Client: The target is bacterial cobalt-precorrin-6Y C(15)-methyltransferase: MRDSEFIRAKVPMTKEEVRAISLDKLELHRAKRMLDVGSGTGSVTIQAARTYPELEVVAVERNEDAVALTQENIQHFGCHNVRLHQGLAPIELEGSFDAIFVGGTGGNMQEIFDWCAQLMEPGGRLVLNFILLENALEAAQIAEQMDWEDLEIVSIQASRWTAIGKGHYFKPQNPTIIVSCKKKEREAN

The starting minibinder is: QLVLTPEQMELIEEVLKEDVEEFMEEMEGQGDDGDEEELEAFMEQFMQNLQMNVQQILQAFQAQQ

Co-folded model of the target and the binder:
């Protein structure tokens, strides 16, 4: 989905190229239930829900304006497989998840990882987005300490062909760092 | 050596204004803990991206001559 399809306000949104790559790393074709932590505009939630109609998507957002915006976008796109919760993660949620996306943690990284681990099915995918390298490195260190598997870190920078005067140029976006990993499979003897 | 017309200056100013507005939105989304080192890192990354953006615009204007 293009960024321009979403209703926007003063709420951060995952850019469309980063969002597409992040959703791919979640391996949603294998998932039954996804958690979106810090839904913002709802772009990740909605794109997941529309791409995979059988997927249940649970979104959590603390900011009242962002909750309202996510709800507005859910209604605009007619998504029936989405549940939205207002709250500051960690919060209590029913059941477990096969995929979790985290758009930002605000400096409570260990607490978010502990919460994700409790909610995640063995073999489930965790994907986090960061702008700052230091935060991505902290996430990677915690993932290793907690024995998350298949740790991958990529930095994505897109440039969009943009009109200026009578011509065009490639306008560079700020890079986004994508950290992805898998919860350890259940050990069998 | 590139000399900018008043129209080209206005186009650059409009792009810079848009970039600053987007940066301020991203700063609001990254948290508000007042960590000076994180804020400095965000500013440096923004300044590098801004310089790259301006350089690309100047090259586009030069190619239009």
């Amino acid at each position: 989905m293009r960024d321009s399809e979403f209703i926007r306000a003063k709420v951060p949104m995952t850019k469309e190229e980063v969002r597409a790559i992040s959703l791919d790393k979640l391996e949603l074709h294998r998932a039954k239930r996804m958690l979106d932590v810090g839904s913002g505009t709802g772009s990740v939630t909605i794109q997941a829900a529309r791409t995979y109609p059988e997927l249940e998507v649970v979104a959590v957002e603390r900011n009242e304006d962002a909750v309202a915006l996510t709800q507005e976008n859910i209604q605009h796109f007619g998504c029936h497989n989405v549940r939205l919760h207002q709250g500051l993660a960690p919060i209590e949620l029913e059941g477990s998840f096969d995929a979790i996306f985290v758009g930002g943690t605000g400096g409570n990284m260990q607490e978010i990882f502990d919460w994700c681990a409790q909610l995640m099915e063995p073999g489930g995918r965790l994907v986090l987005n960061f702008i700052l390298l230091e935060n991505a490195l902290e996430a990677a260190q915690i993932a290793e300490q907690m024995d998350w598997e298949d740790l991958e870190i990529v930095s994505i920078q897109a440039s969009r062909w943009t009109a200026i005067g009578k011509g065009h140029y490639f306008k560079p976006q700020n890079p986004t760092i994508i950290v992805s990993c898998k919860k350890k499979e259940r050990e069998a003897n | 050596q590139l000399v900018l017309t008043p129209e080209q200056m206005e186009l650059i100013e409009e792009v810079l204004k848009e970039d600053v507005e987007e940066f301020m939105e991203e700063m609001e989304g990254q948290g508000d803990d007042g960590d000076e080192e994180e804020l400095e890192a965000f500013m440096e990354q923004f300044m590098q991206n801004l310089q790259m953006n301006v350089q690309q615009i100047l090259q586009a204007f030069q190619a239009q001559q």

Consultant: However plausible they seem, the structures and binding effects discussed here are computed, not measured.

Client: What do the binder mutations Ala41Leu and Gln56Leu do?

Consultant: Predicted affinity is higher, and this mutant becomes the reference. The starting binder has no reliable placement. Now, in helix 2, Leu41 rests on target Leu132 and Glu134, and Leu56 on target Tyr169 and Pro172. Two hydrophobic anchors probably settle the helix, though their contributions cannot be separated.

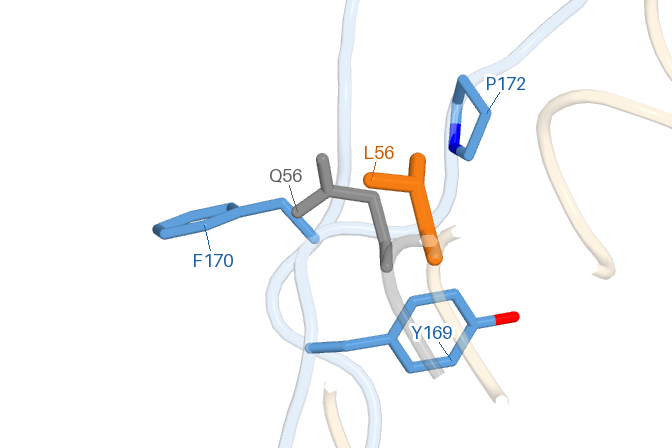
Gln56Leu beside target Tyr169 and Pro172, with the old side chain gray, the new one orange and target residues blue. Each close-up shows one of several predicted models, with close polar atoms joined by dashes; the text counts only contacts that most of the models share.

Client: What about Gly31Lys with Leu41Phe?

Consultant: That scores below the reference and is dropped. Loop residue Gly31 grazed target Arg62 and Leu41 lay against target Leu132, but the mutant cannot be placed reliably. Either the bulkier ring or lost loop flexibility could be responsible.

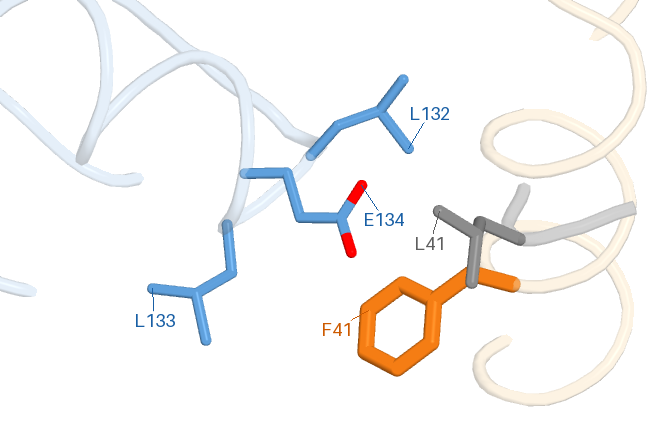
Leu41Phe beside target Leu132, Leu133 and Glu134.

Client: And Asn49Phe, in helix 2?

Consultant: The modelled interface improves, so Phe49 stays. Asparagine hydrogen-bonded to target Asn174, whereas the ring lies across Pro172, Gln173 and Asn174. Covering this stretch seems worth more than that bond. Elsewhere, binder Glu26 gains a salt bridge to target Lys15, and binder Gln30 gains hydrogen bonds to the target backbone.

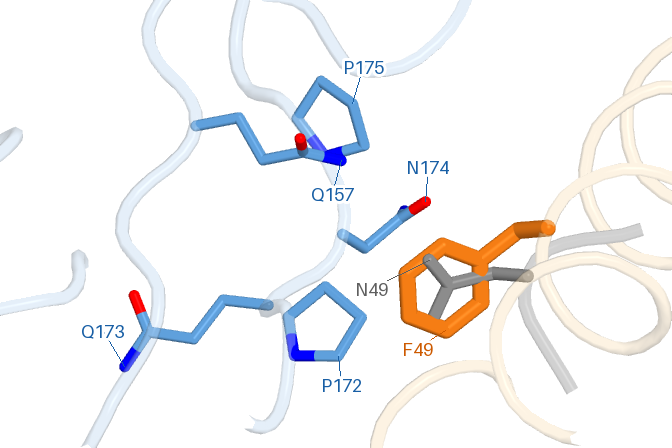
Asn49Phe beside target Pro172, Gln173 and Asn174.

Client: How does Asp19Glu with Asp32Gln fare?

Consultant: It scores level with the reference, and neither is kept. Either acid at position 19, in helix 1, pairs with target Lys171, so extra length appears to add little. Loop position 32 gives up only a marginal contact with target Gly106.

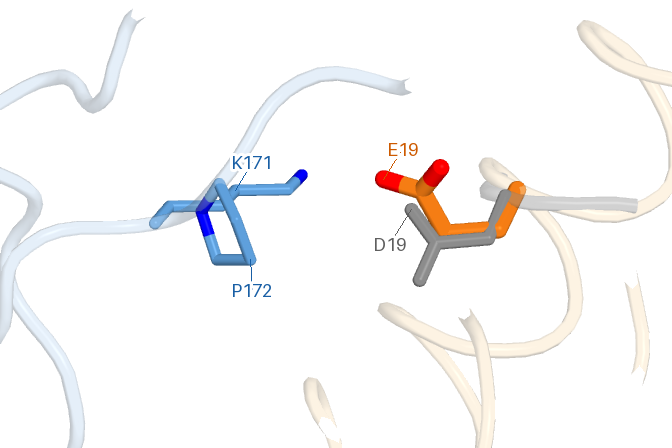
Asp19Glu beside target Lys171 and Pro172.

Client: What of Glu26Ile, Gly31Phe and Gln45Asn together?

Consultant: Predicted affinity is about the same, and the reference stands. Phe31 reaches target Ile131 and Leu132, but Ile26 forfeits the salt bridge to target Lys15, and the shorter Asn45 loses a hydrogen bond to the target's Ile131 backbone. New packing may offset the polar losses.

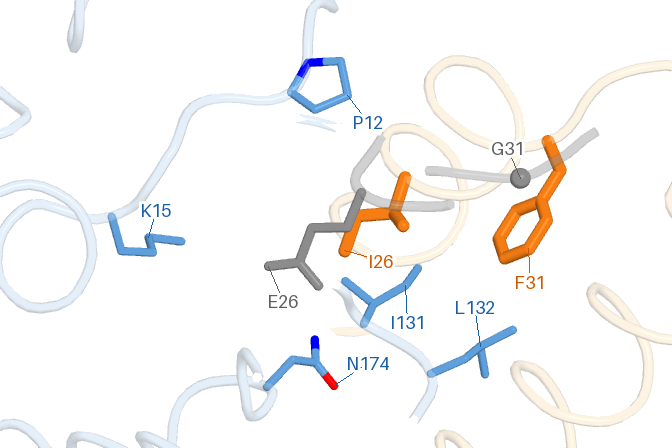
Glu26Ile and Gly31Phe with target Lys15, Ile131 and Leu132.

Client: And Gly31Pro?

Consultant: The modelled interface is no better or worse, so glycine remains. Proline sits more closely against target Gly106, but binder Glu26 and Gln30 lose polar contacts, perhaps because the stiffer loop shifts them.

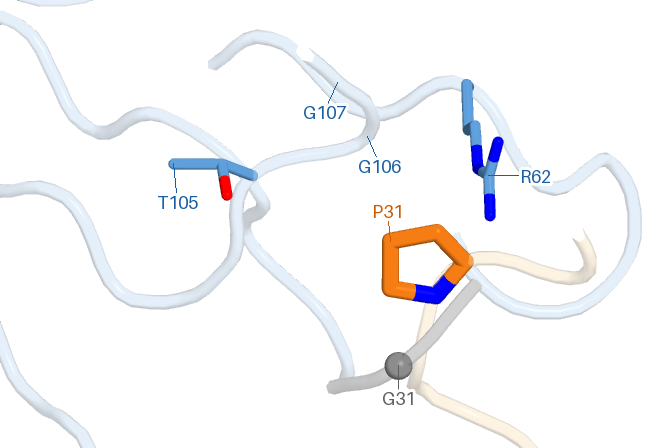
Gly31Pro near target Gly106, with the old binder overlaid on the new pose.

Client: What does Glu25Tyr do in helix 1?

Consultant: It leaves predicted affinity essentially unchanged and is set aside. Glutamate skimmed the target from Arg8 to Pro12, while tyrosine leans on Lys10 and Pro12. The closer contact brings no evident benefit.

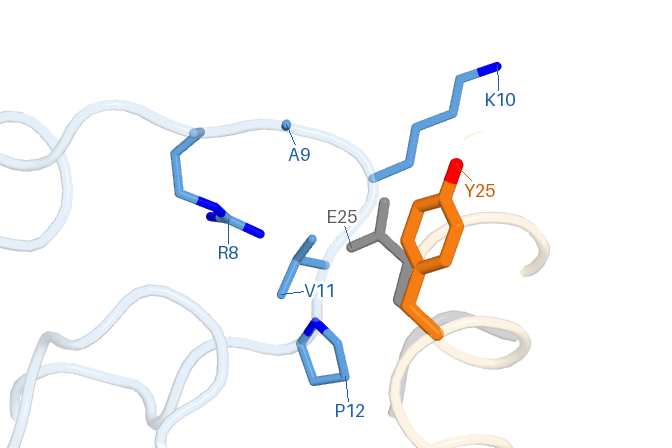
Glu25Tyr beside target Lys10, Val11 and Pro12.

Client: How about Gln45Val with Ala60Tyr?

Consultant: This mutant scores far below the reference and is discarded. No dependable bound arrangement emerges. Valine cannot reproduce glutamine's hydrogen bond to target Ile131, and tyrosine may not fit where Ala60 brushed target Ile164, His168 and Tyr169. The earlier Asn45 mutant tolerated losing that bond, so crowding or valine's poor helix propensity seems likelier.

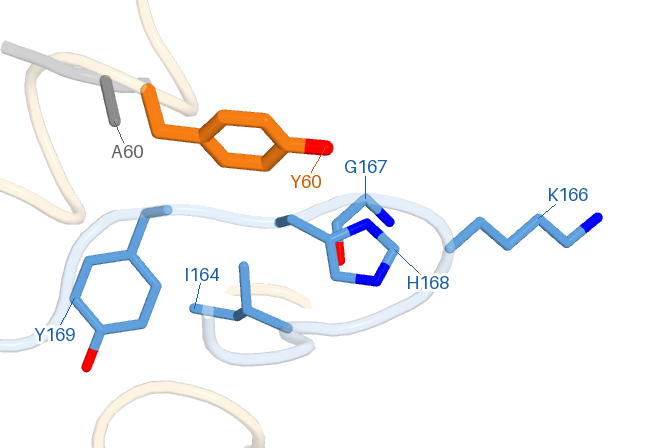
Ala60Tyr beside target Ile164, His168 and Tyr169.

Client: And Gln64Gly, near the end of helix 2?

Consultant: Predicted affinity is lower, so Gln64 stays. It hydrogen-bonds to the backbone of target Ile164 and Lys166 and rests against Lys166, whereas glycine makes no lasting contact. Glutamine probably fastens this end of the helix.

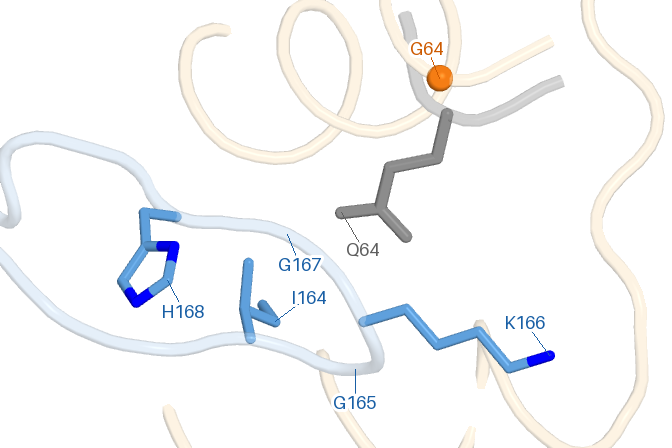
Gln64Gly beside target Ile164, Gly165 and Lys166.

Client: What happens with Leu11Glu and Glu25Met?

Consultant: The pair scores above the reference and is carried forward. Both helix 1 positions previously made only glancing contacts. Glu11 now lies against target Ile164 and hydrogen-bonds to the Gly165 backbone, which a leucine side chain cannot do. Met25 rests on target Lys10. Either mutation could supply the gain.

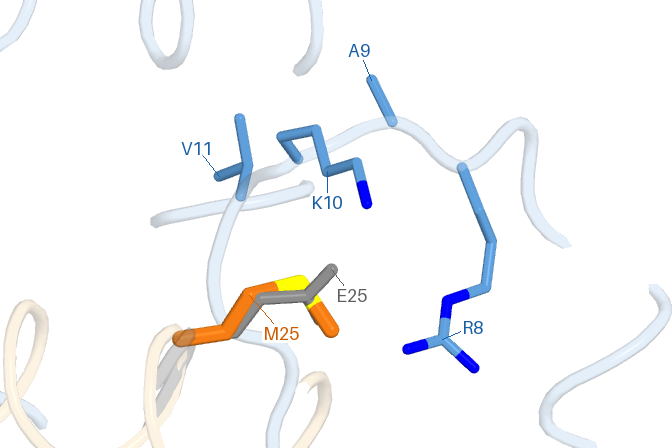
Glu25Met beside target Ala9, Lys10 and Val11.

Client: And Met25Glu, Phe49Tyr and Gln64Asp?

Consultant: The modelled interface deteriorates, and none is retained. Glu25 still meets target Lys10, and Tyr49 keeps the ring contacts while adding a hydrogen bond to the target's Pro172 backbone. The shorter Asp64 bonds to target Lys166 but no longer to Ile164. That loss is a plausible cause, though it is not isolated.

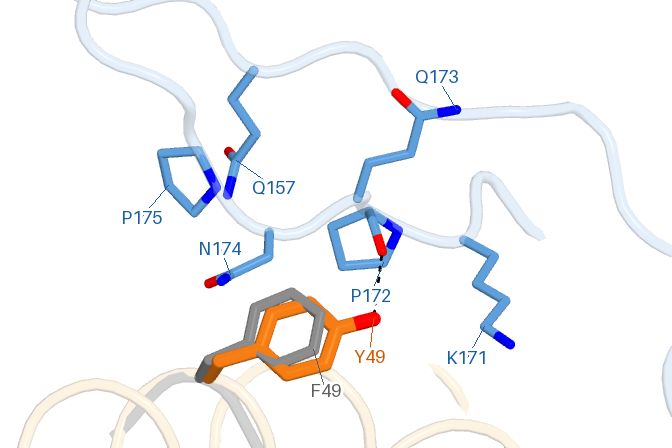
Phe49Tyr beside target Pro172, Gln173 and Asn174.

Client: What about Asn53His, in helix 2?

Consultant: Predicted affinity is higher, making this the reference. Histidine preserves asparagine's hydrogen bond to target Tyr169 and its contact with Pro172, and adds packing against Tyr169 and Lys171. A polar ring seems to suit this site by doing both jobs, even though binder Asp19 loses its salt bridge to target Lys171.

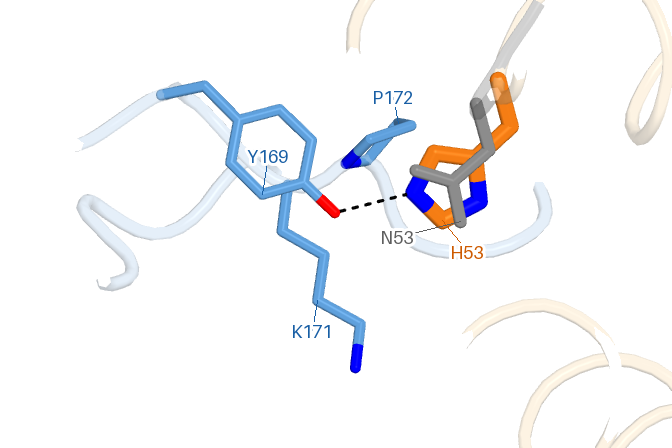
Asn53His beside target Tyr169, Lys171 and Pro172.

Client: What does Glu26Ile do alone?

Consultant: It scores about even and is not adopted here. Isoleucine keeps contact with target Ile131 but gives up the Lys15 salt bridge and Asn174 hydrogen bond. Those polar links apparently bring little net advantage over a hydrophobic side chain.

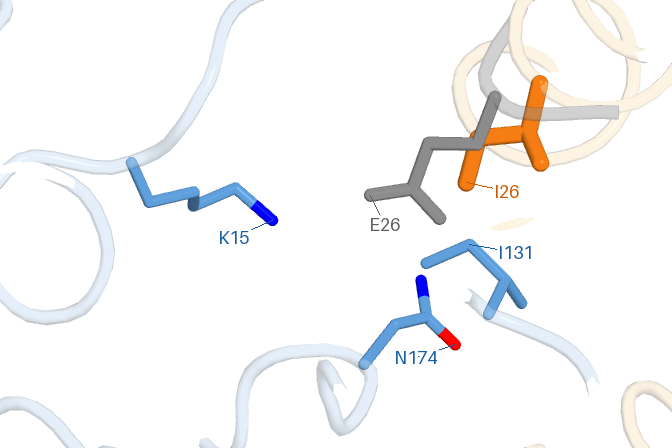
Glu26Ile beside target Lys15, Ile131 and Asn174.

Client: And Gln30Tyr, Glu36Asp and Met52Tyr?

Consultant: Predicted affinity hardly moves, so the reference holds. Tyr30 trades hydrogen bonds to the backbone of target Gly103, Asn129 and Ile131 for packing against Leu132, possibly an even exchange. Position 36 has no stable target contact with either acid, and position 52 meets target Pro172 either way.

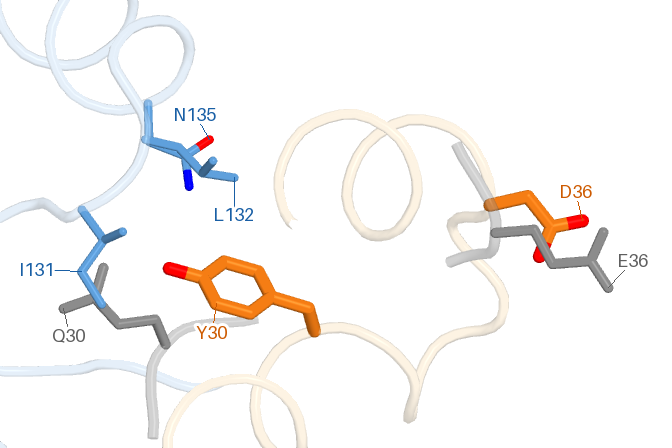
Gln30Tyr and Glu36Asp with target Ile131, Leu132 and Asn135, the old binder overlaid on the new pose.

Client: How do Glu11Lys, Glu38Leu and Ile57Val fare?

Consultant: They score below the reference and are dropped. Lys11 loses the hydrogen bond to target Gly165, and Leu38 swaps one with target Asn135 for contact with Leu132. Val57 still touches target Ile164 and Tyr169, but has less hydrophobic bulk. Any of these might contribute.

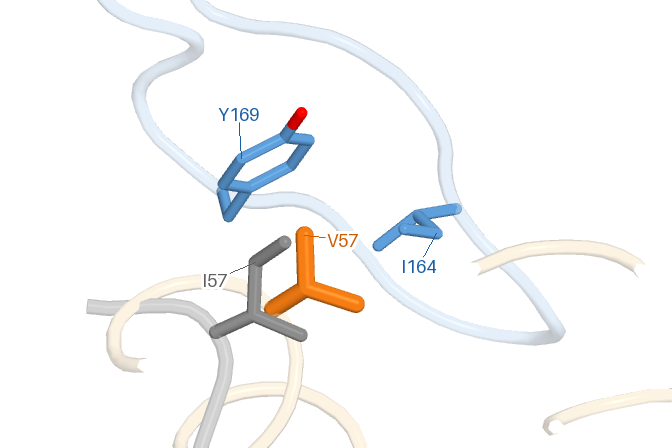
Ile57Val beside target Ile164 and Tyr169.

Client: What about Gly29Tyr with Gln55Ser?

Consultant: The modelled interface holds steady, and the reference is unchanged. Where glycine in helix 1 scarcely reached the target, Tyr29 contacts target Val11, Pro12 and Asn63 and hydrogen-bonds to Glu61. However, binder Glu26 loses its salt bridge and Gln30 a hydrogen bond, which may cancel the gain. Position 55 makes no lasting contact in either form.

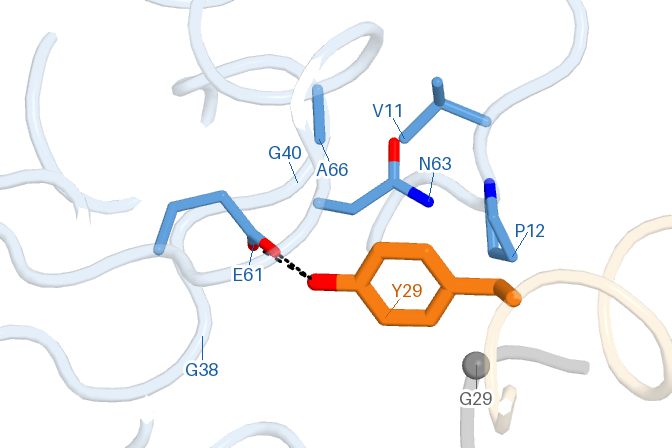
Gly29Tyr beside target Val11, Pro12, Glu61 and Asn63.

Client: And Glu26Ile, Gly29Tyr and Gln45Asn combined?

Consultant: The modelled interface improves, and all three are kept. Tyr29 makes the same contacts as before, while Ile26 lies against target Pro12 and Ile131. Asn45 still touches target Leu132 but lacks glutamine's bonds to the target backbone. Each mutation has appeared in a neutral mutant, so they may cooperate: if Tyr29 disrupts the Glu26 salt bridge anyway, a hydrophobic residue at 26 could serve better.

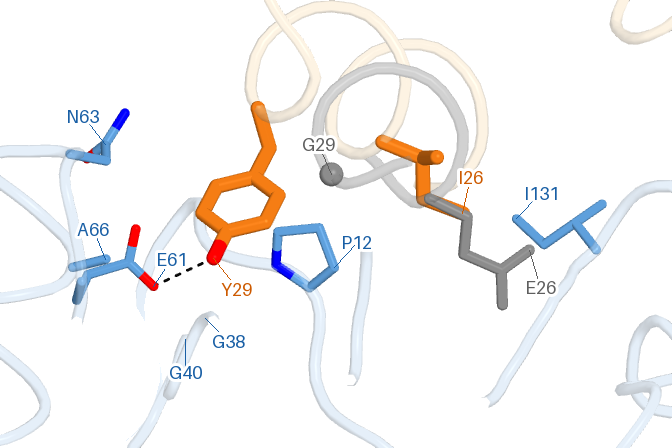
Gly29Tyr and Glu26Ile with target Pro12, Glu61, Asn63 and Ile131.

Client: What do Gly31Phe and Glu40Arg do?

Consultant: Predicted affinity is much the same, and neither is adopted. Phe31 gains contact with target Leu132 as binder Phe42 loses it, suggesting that one ring merely replaces another. Position 40 has no stable target partner with either charge.

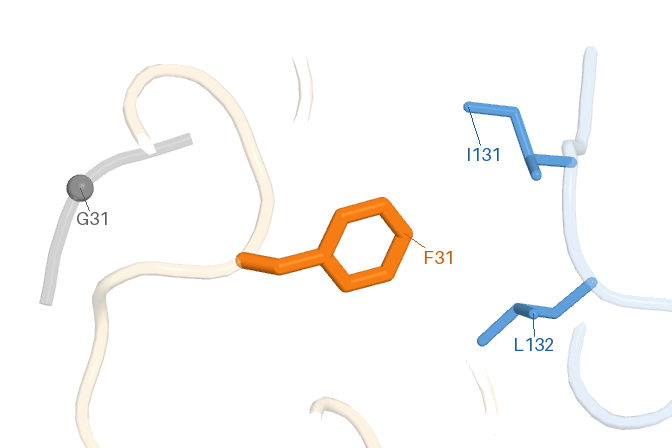
Gly31Phe near target Ile131 and Leu132, with the old binder overlaid on the new pose.

Client: Which design comes out best overall?

Consultant: The one carrying Leu11Glu, Glu25Met, Glu26Ile, Gly29Tyr, Ala41Leu, Gln45Asn, Asn49Phe, Asn53His and Gln56Leu. It scores far above the start, and its interface is confidently predicted.

Its sequence is: QLVLTPEQMEEIEEVLKEDVEEFMMIMEYQGDDGDEEELELFMENFMQFLQMHVQLILQAFQAQQ

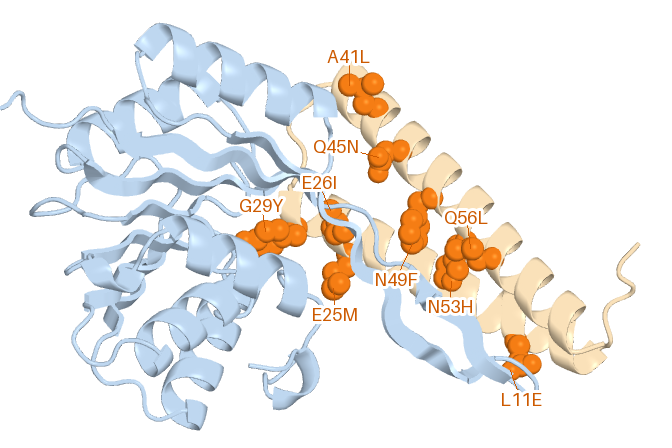
The final complex, with the target pale blue, the binder pale orange and side chains that differ from the start as orange spheres.

Client: So what does this target want from a binder?

Consultant: The predictions favor a largely hydrophobic face on helix 2. Binder Leu41 and Phe42 cover the patch around target Leu132, while binder Met52, Leu56, Ile57 and Phe61 line target Pro172, Tyr169 and Ile164. The clearest single-mutation evidence supports phenylalanine at 49, a hydrogen-bonding ring at 53, and glutamine at 64 to reach the target backbone.

On helix 1, they favor Tyr29 and Ile26 together around target Pro12, accompanied by Asn45 on the other helix, and the pairing of Glu11 at target Gly165 with Met25 at target Lys10. The binder's acidic Glu18 and Glu22 form salt bridges with target Lys171 and Lys15, respectively.

They argue against removing the side chain at 64. Less certainly, since these came with other mutations, they disfavor large rings at 41 or 60, valine at 45 or 57, aspartate at 64 and lysine at 11 or 31. Extra packing from loop position 31 brings no predicted gain when contacts elsewhere are lost in exchange.